Biochemist: The target is the NADH:ubiquinone oxidoreductase intermediate-associated protein 30 domain-containing protein from Tigriopus californicus, possibly just one domain of it: MIELPLLLLTWLGSGALLTSSSELTNEMVVKDMSDFDFGQIDNLDGWFESSDTVREPGKSKASFVLQKTQVFQRAIFFSVLNPQENGAGFAGYRVGTDLDLSAVNGLQIRCRSQGSATHYKILLRDESSITGDGSFEAVFQPSSESFTETQVPFSEFKFYYRGQVQPDHEPLDRSKILSIGLQVFGGVYSEFKQSGASALEIDWIKTV

Our starting binder is a nanobody, numbered sequentially along the chain: EVQLVESGGGLVQAGGSLRLSCVASGIILGGFFTAWYRQPPGNERDWVATIFSKRTLYADSVKGRFTVSRDNAKNTLYLQMNSLEPEDTATYYCWDDKHAIWGQGTLVTVSS

Structure prediction before any mutation:
Amino acid sequence: MIELPLLLLTWLGSGALLTSSSELTNEMVVKDMSDFDFGQIDNLDGWFESSDTVREPGKSKASFVLQKTQVFQRAIFFSVLNPQENGAGFAGYRVGTDLDLSAVNGLQIRCRSQGSATHYKILLRDESSITGDGSFEAVFQPSSESFTETQVPFSEFKFYYRGQVQPDHEPLDRSKILSIGLQVFGGVYSEFKQSGASALEIDWIKTV
Amino acid sequence: EVQLVESGGGLVQAGGSLRLSCVASGIILGGFFTAWYRQPPGNERDWVATIFSKRTLYADSVKGRFTVSRDNAKNTLYLQMNSLEPEDTATYYCWDDKHAIWGQGTLVTVSS
């Protein structure tokens, strides 16, 4: 629950009327880890799908929504993973960030999995990984029976380019995290062969 | 149709300047990384500059000489290239990460 003084909100709002159209239309960036408290936020603005369907053979897809019921609110990452022989086999969602996580040791995600997938990734990008197709990736295995808090230390993230680890890549710069993503995967080059429909129910992502 | 179209390339002498433009249609630039890459003759495509959320990033080889900018009202990405050197000779490409699309490129030739 965020409680702000009404007077501060109104005068900040009036000042925003002078904002250029470029600032109003496209700068949806997570600047605080509280935007990953899916029980408390209003929307998932800034999140977008990043699945193999943008490639010609790709047939995997995903959606990412806030589910609100009478008793809870959380995010649901739905996916249909449909690996193809030519290497396509991932579905995911990403959001742009402006985060300095240099004072913490990793991420923690409170979640539960449903359906066929048992292995998911968190993907991170920093300044060194904005050069195209690469990202820092760590695999985690959610519980299927109950919500659990899974730790994903930064030390477990490795740099991948087109599914292949790049051990000579410079380390993740935790002071400049520019993107966070969630992915289900199972293509022909994947260690974990997965396919079919799945959901990841997520209460929050926090630092540890 | 979704496309990125670069323009502004050409022949320039060392020490000169060029301004490249990349106009998007069918998509809105922004909301994630947009970037310039370049491919020197006979070589692989190299990253040049990226802009996202008012933050700009540059390859070491172009820092201080090149400036990337984006005009969201015109749906256009720019690259201002100053103090050009012969090693800047390349085909320059626009990249939109959110939509995973490349432009077709514009040739820049820097003569000594």

Where does it sit?

Structural biologist: Across several target strands and their neighboring loops. It covers the target's hydrophobic V29, F48, I130 and L178, flanked by basic R94 and R125 and acidic D98 and E127. All structures and binding effects here are computed, not measured, and may be mistaken.

Biochemist: Call the best design so far the incumbent. Would swapping it for the K98G mutant improve our hit?

Structural biologist: No, a large predicted setback. K98 in CDR3 lies against the target's F48, and with glycine there is no reliable placement for the binder. Covering that aromatic ring may matter, or glycine may loosen the loop.

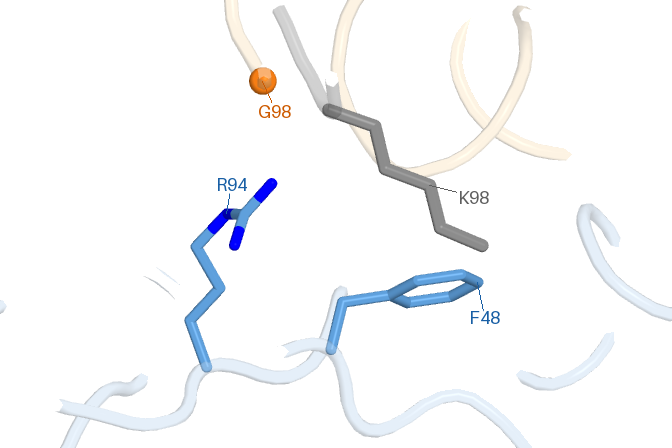
K98G beside target F48 and R94, with the old side chain gray, the new residue orange and the target's residues blue. In every panel, a dashed line is a polar contact in that particular model; the text goes by what most predictions agree on, which may be fewer bonds.

Biochemist: Rank G31K with F33L and S53L against the incumbent: which binds more strongly?

Structural biologist: The incumbent, by a wide predicted margin. The backbones of G31 and S53 hydrogen-bond to target N26 and E27, respectively, while F33 nestles among target R125, I130 and L178. The mutant has no convincing binding mode, and no single substitution can be blamed.

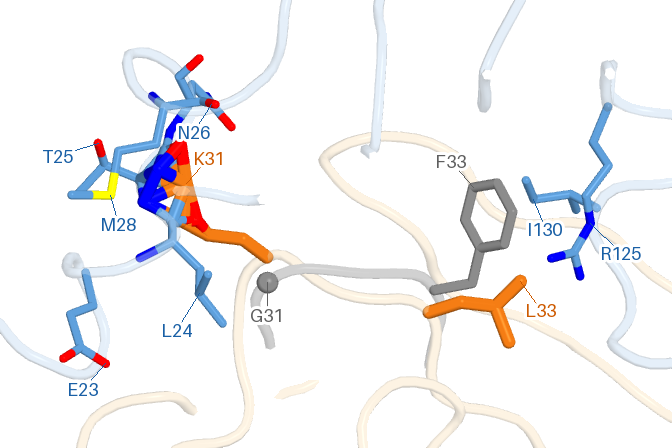
G31K and F33L near target N26, R125 and I130.

Biochemist: How do you rate L29E?

Structural biologist: Very harmful, in the prediction. L29 in CDR1 only grazes target N26, yet glutamate leaves the complex uncertain. So slight a contact doesn't explain the loss.

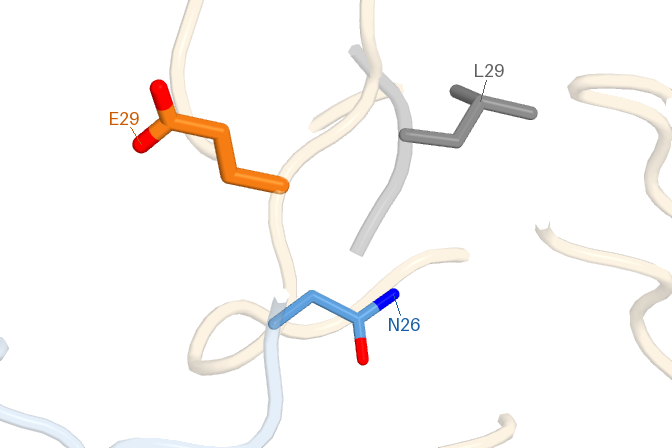
L29E overlaid on the incumbent's pose, beside target N26.

Biochemist: Would switching to L57Q improve our hit?

Structural biologist: No, it's predicted to be a lateral change. L57 in CDR2 rests on target E127 and I130. Glutamine still touches I130 and hydrogen-bonds to E127, perhaps an even trade of hydrophobic contact for polar. Leucine stays.

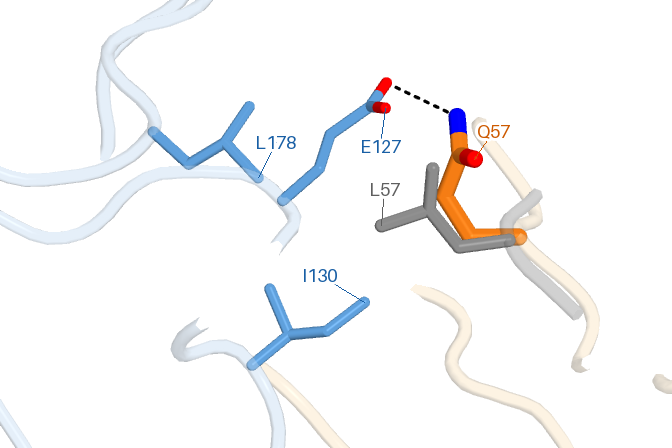
L57Q with target E127, I130 and L178.

Biochemist: Which binds more strongly, the incumbent or a mutant with T50W, F52I and L57H?

Structural biologist: The incumbent is predicted to. W50 extends threonine's contact with target I130 to E127 and L178, and H57 hydrogen-bonds to target E127 but leaves I130. I52 keeps target V29 while losing the phenylalanine's contact with G96, and binder F33 parts from target R125. Those losses may outweigh the gains.

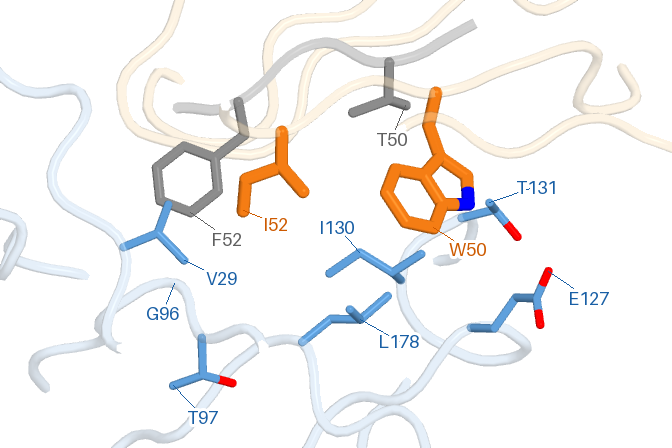
F52I and T50W among target V29, G96, E127, I130 and L178.

Biochemist: Rate D97R for its effect on binding.

Structural biologist: Severely harmful, as modelled. D97 in CDR3 forms salt bridges with target R94 and R125. Arginine would bring a third positive charge to that spot, and repulsion plausibly explains why no dependable complex emerges.

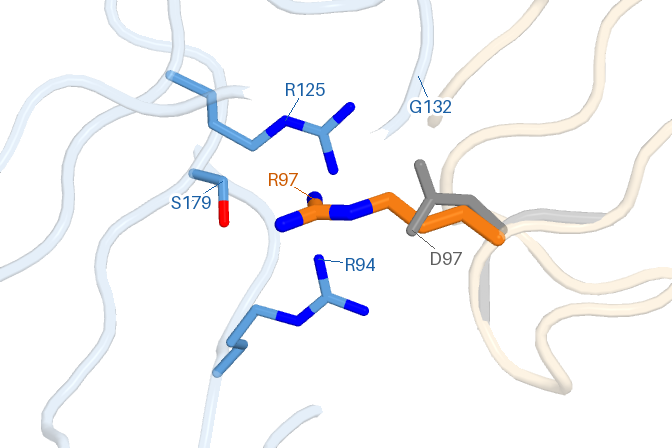
D97R overlaid on the incumbent's pose, near target R94 and R125.

Biochemist: Would F32L improve on the incumbent?

Structural biologist: No, the prediction is a major setback. F32 in CDR1 lies across target F48, R94, G96 and S179, whereas the leucine mutant cannot be placed with confidence. Glycine leaves the target's strand exposed, and a flat ring probably covers it better than a branched side chain.

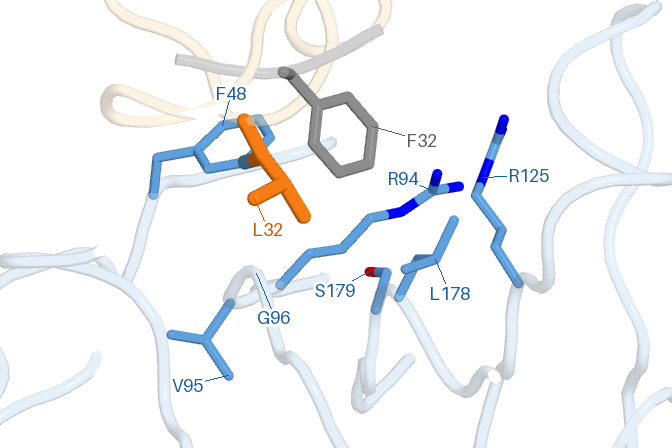
F32L with target F48, R94, G96 and S179.

Biochemist: Rank the combination of D97N, K98F and A100M against the incumbent.

Structural biologist: The incumbent is expected to bind far more strongly. The mutant neutralizes the aspartate paired with target R94 and R125 and replaces the lysine on target F48, while A100 has no stable contact to lose. Its docking is unresolved. The missing negative charge is a suspect, though not isolated here.

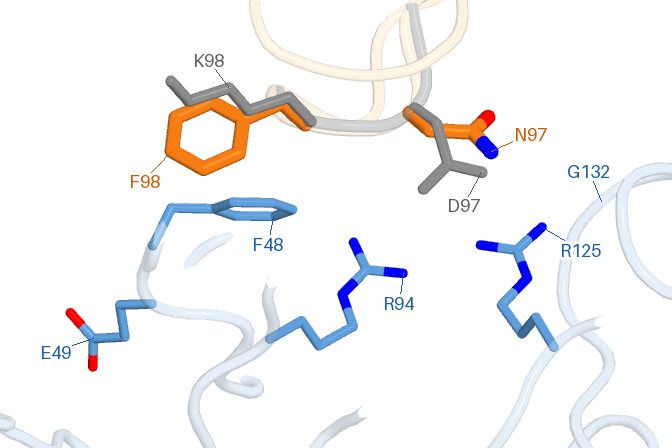
D97N and K98F overlaid on the incumbent's pose, near target F48, R94 and R125.

Biochemist: How does K98R rate?

Structural biologist: Neutral, going by the prediction. Arginine leans on target F48 just as lysine does, so either long, positive side chain seems to serve. The incumbent stands.

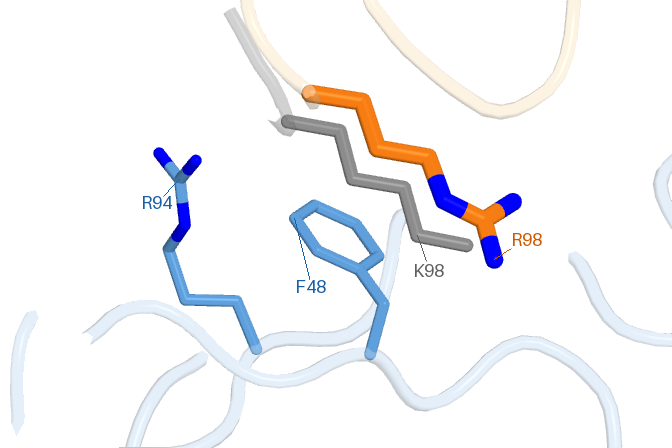
K98R beside target F48 and R94.

Biochemist: Would adopting L29W, T50P and R55Y together improve our hit?

Structural biologist: No, a severe computed setback. In the incumbent, L29 brushes target N26, T50 touches target I130, and R55 forms a salt bridge with target D98. The mutant has no trustworthy pose. Tyrosine cannot keep that bridge and proline may distort the binder's strand, but their effects can't be separated from the tryptophan's.

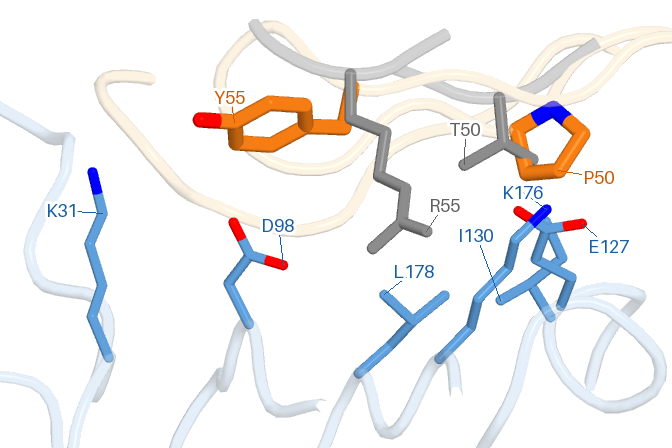
R55Y and T50P overlaid on the incumbent's pose, near target D98, I130 and L178.

Biochemist: Which is stronger, the incumbent or F33H with F52G and D97R?

Structural biologist: The incumbent, by far, in the prediction. The mutant puts a more polar ring by target I130 and L178, removes the ring on target V29 and G96, and reverses the charge facing the target's arginines. Its placement is unclear, and D97R alone already gives a large predicted loss.

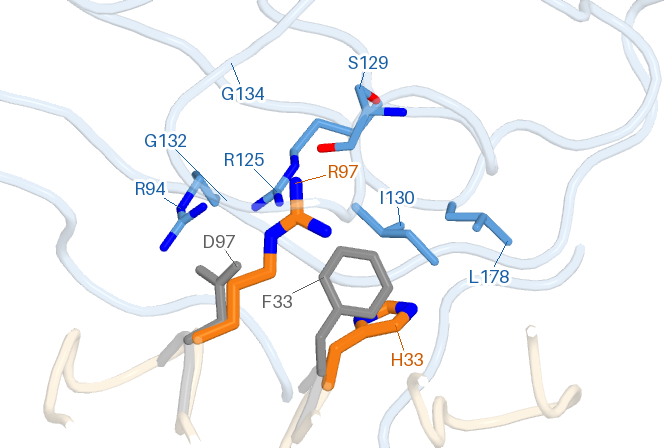
D97R and F33H overlaid on the incumbent's pose, near target R94, R125, I130 and L178.

Biochemist: Rate F52Y as a substitution.

Structural biologist: Beneficial, as predicted here. The ring stays on target V29 and G96, now reaches L178, and hydrogen-bonds to the backbone of target T97 and L178. The added hydroxyl probably anchors a ring that already fits. Binder A100 also picks up target V54. This mutant becomes the incumbent.

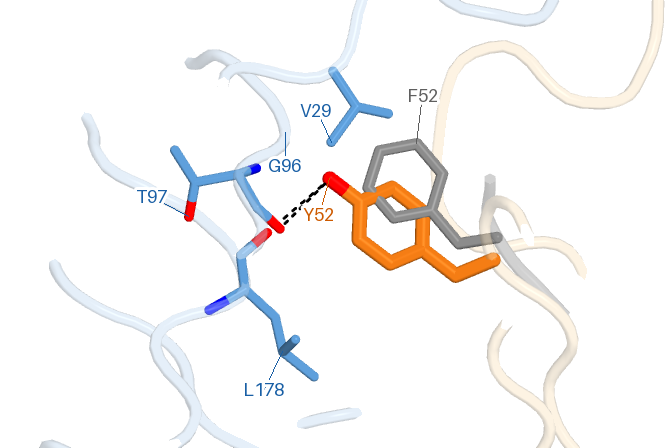
F52Y with target V29, G96, T97 and L178.

Biochemist: Would adding F32Y improve our hit?

Structural biologist: Yes, a predicted improvement. Y32 retains the ring's contacts with target F48, G96 and S179, though not R94, and hydrogen-bonds to S179. Binder Y37 gains a hydrogen bond to the backbone of target G132. These bonds may outweigh the losses, which include binder D97's bridge to target R94 and A100's contact with target V54. Both substitutions carry forward.

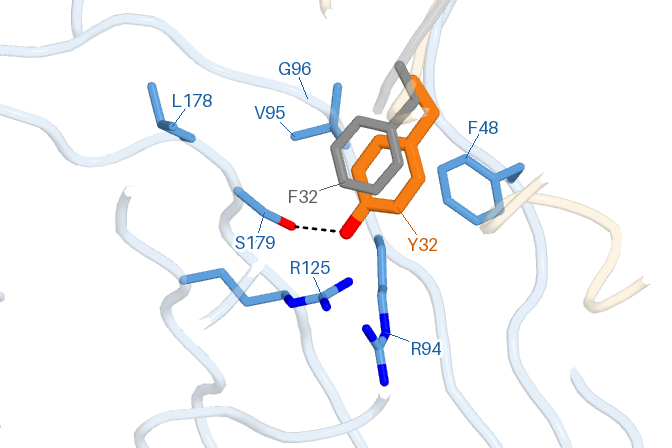
F32Y with target F48, R94, G96 and S179.

Biochemist: Rank Y52H with K98R and A100K against that incumbent.

Structural biologist: The mutant is predicted to be stronger. H52 preserves tyrosine's hydrogen bonds to the target backbone, and R98 stays on target F48. Where alanine has no lasting partner, K100 forms a salt bridge with target D133. Binder S53 gains a hydrogen bond to target D98, while Y37 loses its bond to target G132. The new bridge is an appealing explanation, but it isn't isolated. All three substitutions join the incumbent.

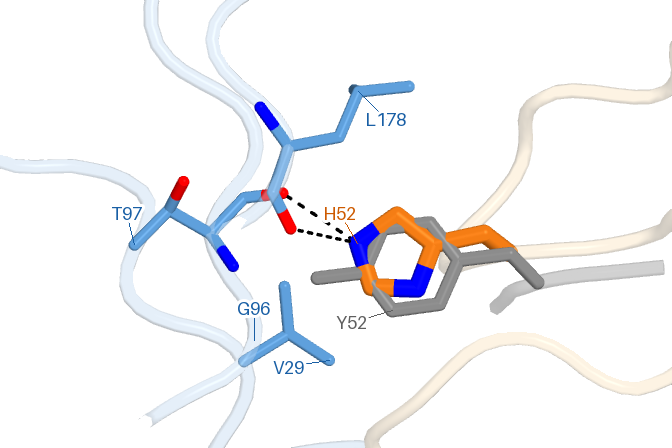
Y52H with target V29, G96, T97 and L178.

Biochemist: How would you rate R98L?

Structural biologist: Very harmful to predicted binding. Leucine still meets target F48, but the binder shifts: Y32 leaves target F48, V95 and G96, and K100 approaches the like-charged target R94. Given that lysine and arginine both serve and glycine doesn't, this position seems to need length or positive charge. Arginine stays.

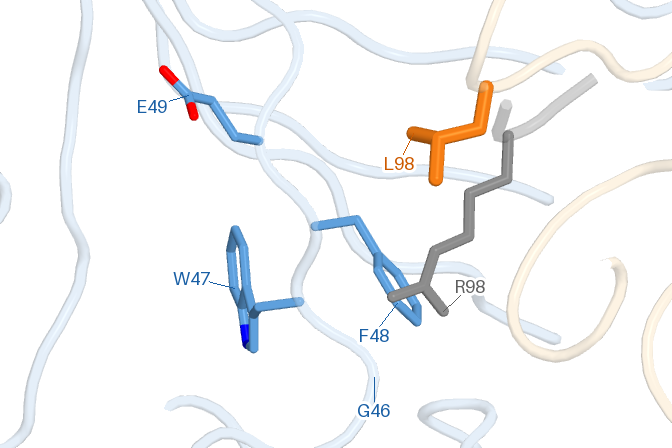
R98L beside target G46, W47, F48 and E49.

Biochemist: Would trading the incumbent for F33I with S53G and D97N help?

Structural biologist: No, a large setback is predicted. Of the phenylalanine's target partners, R125, I130 and L178, I33 keeps only I130. G53 loses the hydrogen bond to target D98, and N97 the salt bridge to target R125. The binder moves, perhaps because three loops lose contacts at once.

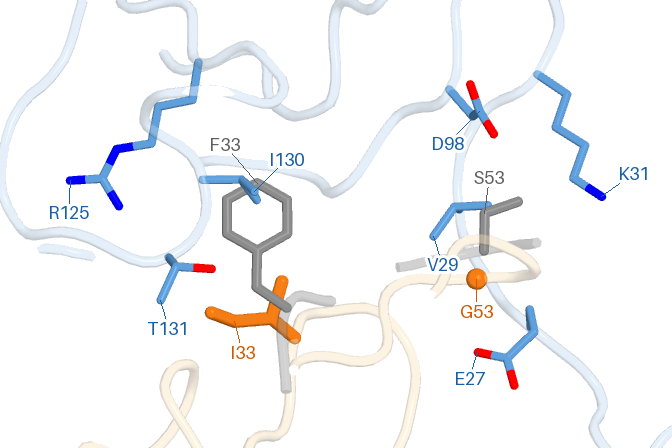
F33I and S53G near target E27, V29, D98, R125 and I130.

Biochemist: Rank H52N against the incumbent.

Structural biologist: The incumbent binds more strongly, as computed. Histidine contacts target V29, G96 and L178 and bonds to the backbone there, whereas asparagine merely skims V29. Binder F33 also loses target R125, and S53 its bond to target D98. Polarity without a ring's reach is apparently insufficient.

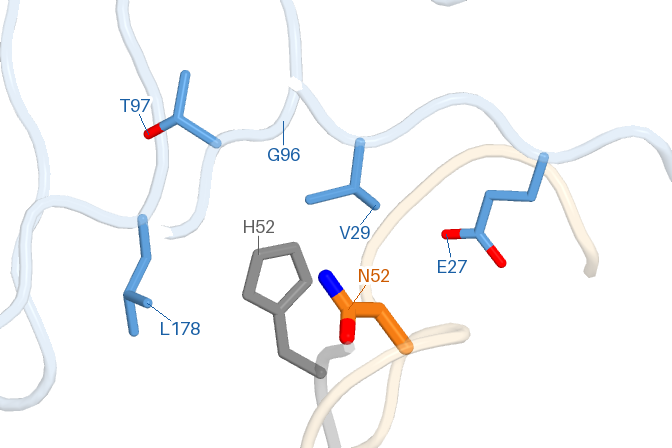
H52N with target V29, G96, T97 and L178.

Biochemist: Which design is best overall?

Structural biologist: The one carrying F32Y, F52H, K98R and A100K relative to the start. It is predicted to bind far better than the original, with a confidently modelled interface: EVQLVESGGGLVQAGGSLRLSCVASGIILGGYFTAWYRQPPGNERDWVATIHSKRTLYADSVKGRFTVSRDNAKNTLYLQMNSLEPEDTATYYCWDDRHKIWGQGTLVTVSS

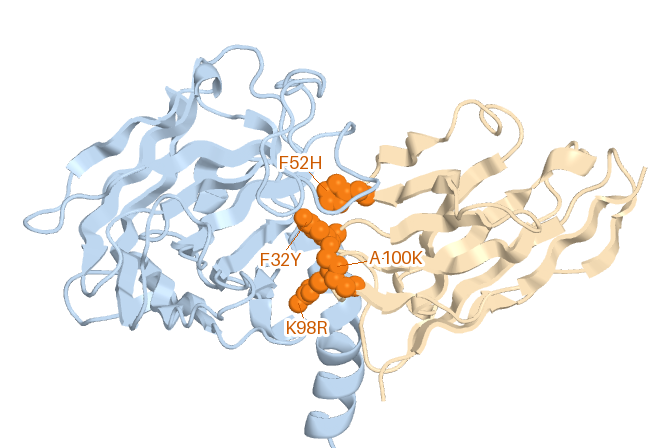
The whole final complex, with the target pale blue, the binder pale orange and the side chains that differ from the start as orange spheres.

Biochemist: So what does this target want from a binder?

Structural biologist: The predictions favor rings that can also hydrogen-bond: tyrosine at binder position 32, lying over target G96 and bonding to S179, and tyrosine or histidine at 52, reaching the backbone of target T97 and L178. They favor aspartate at binder 97, facing target R125, and lysine or arginine at 98, against target F48.

Less certainly, since they change only in combinations, they support binder F33 on target I130 and L178, S53 and R55 by target D98, and K100 opposite target D133. Binder position 57 accepts leucine or glutamine.

They argue against leucine at binder 32, asparagine at 52, arginine at 97, and glycine or leucine at 98. They also disfavor glutamate at 29, although the original leucine hardly meets the target.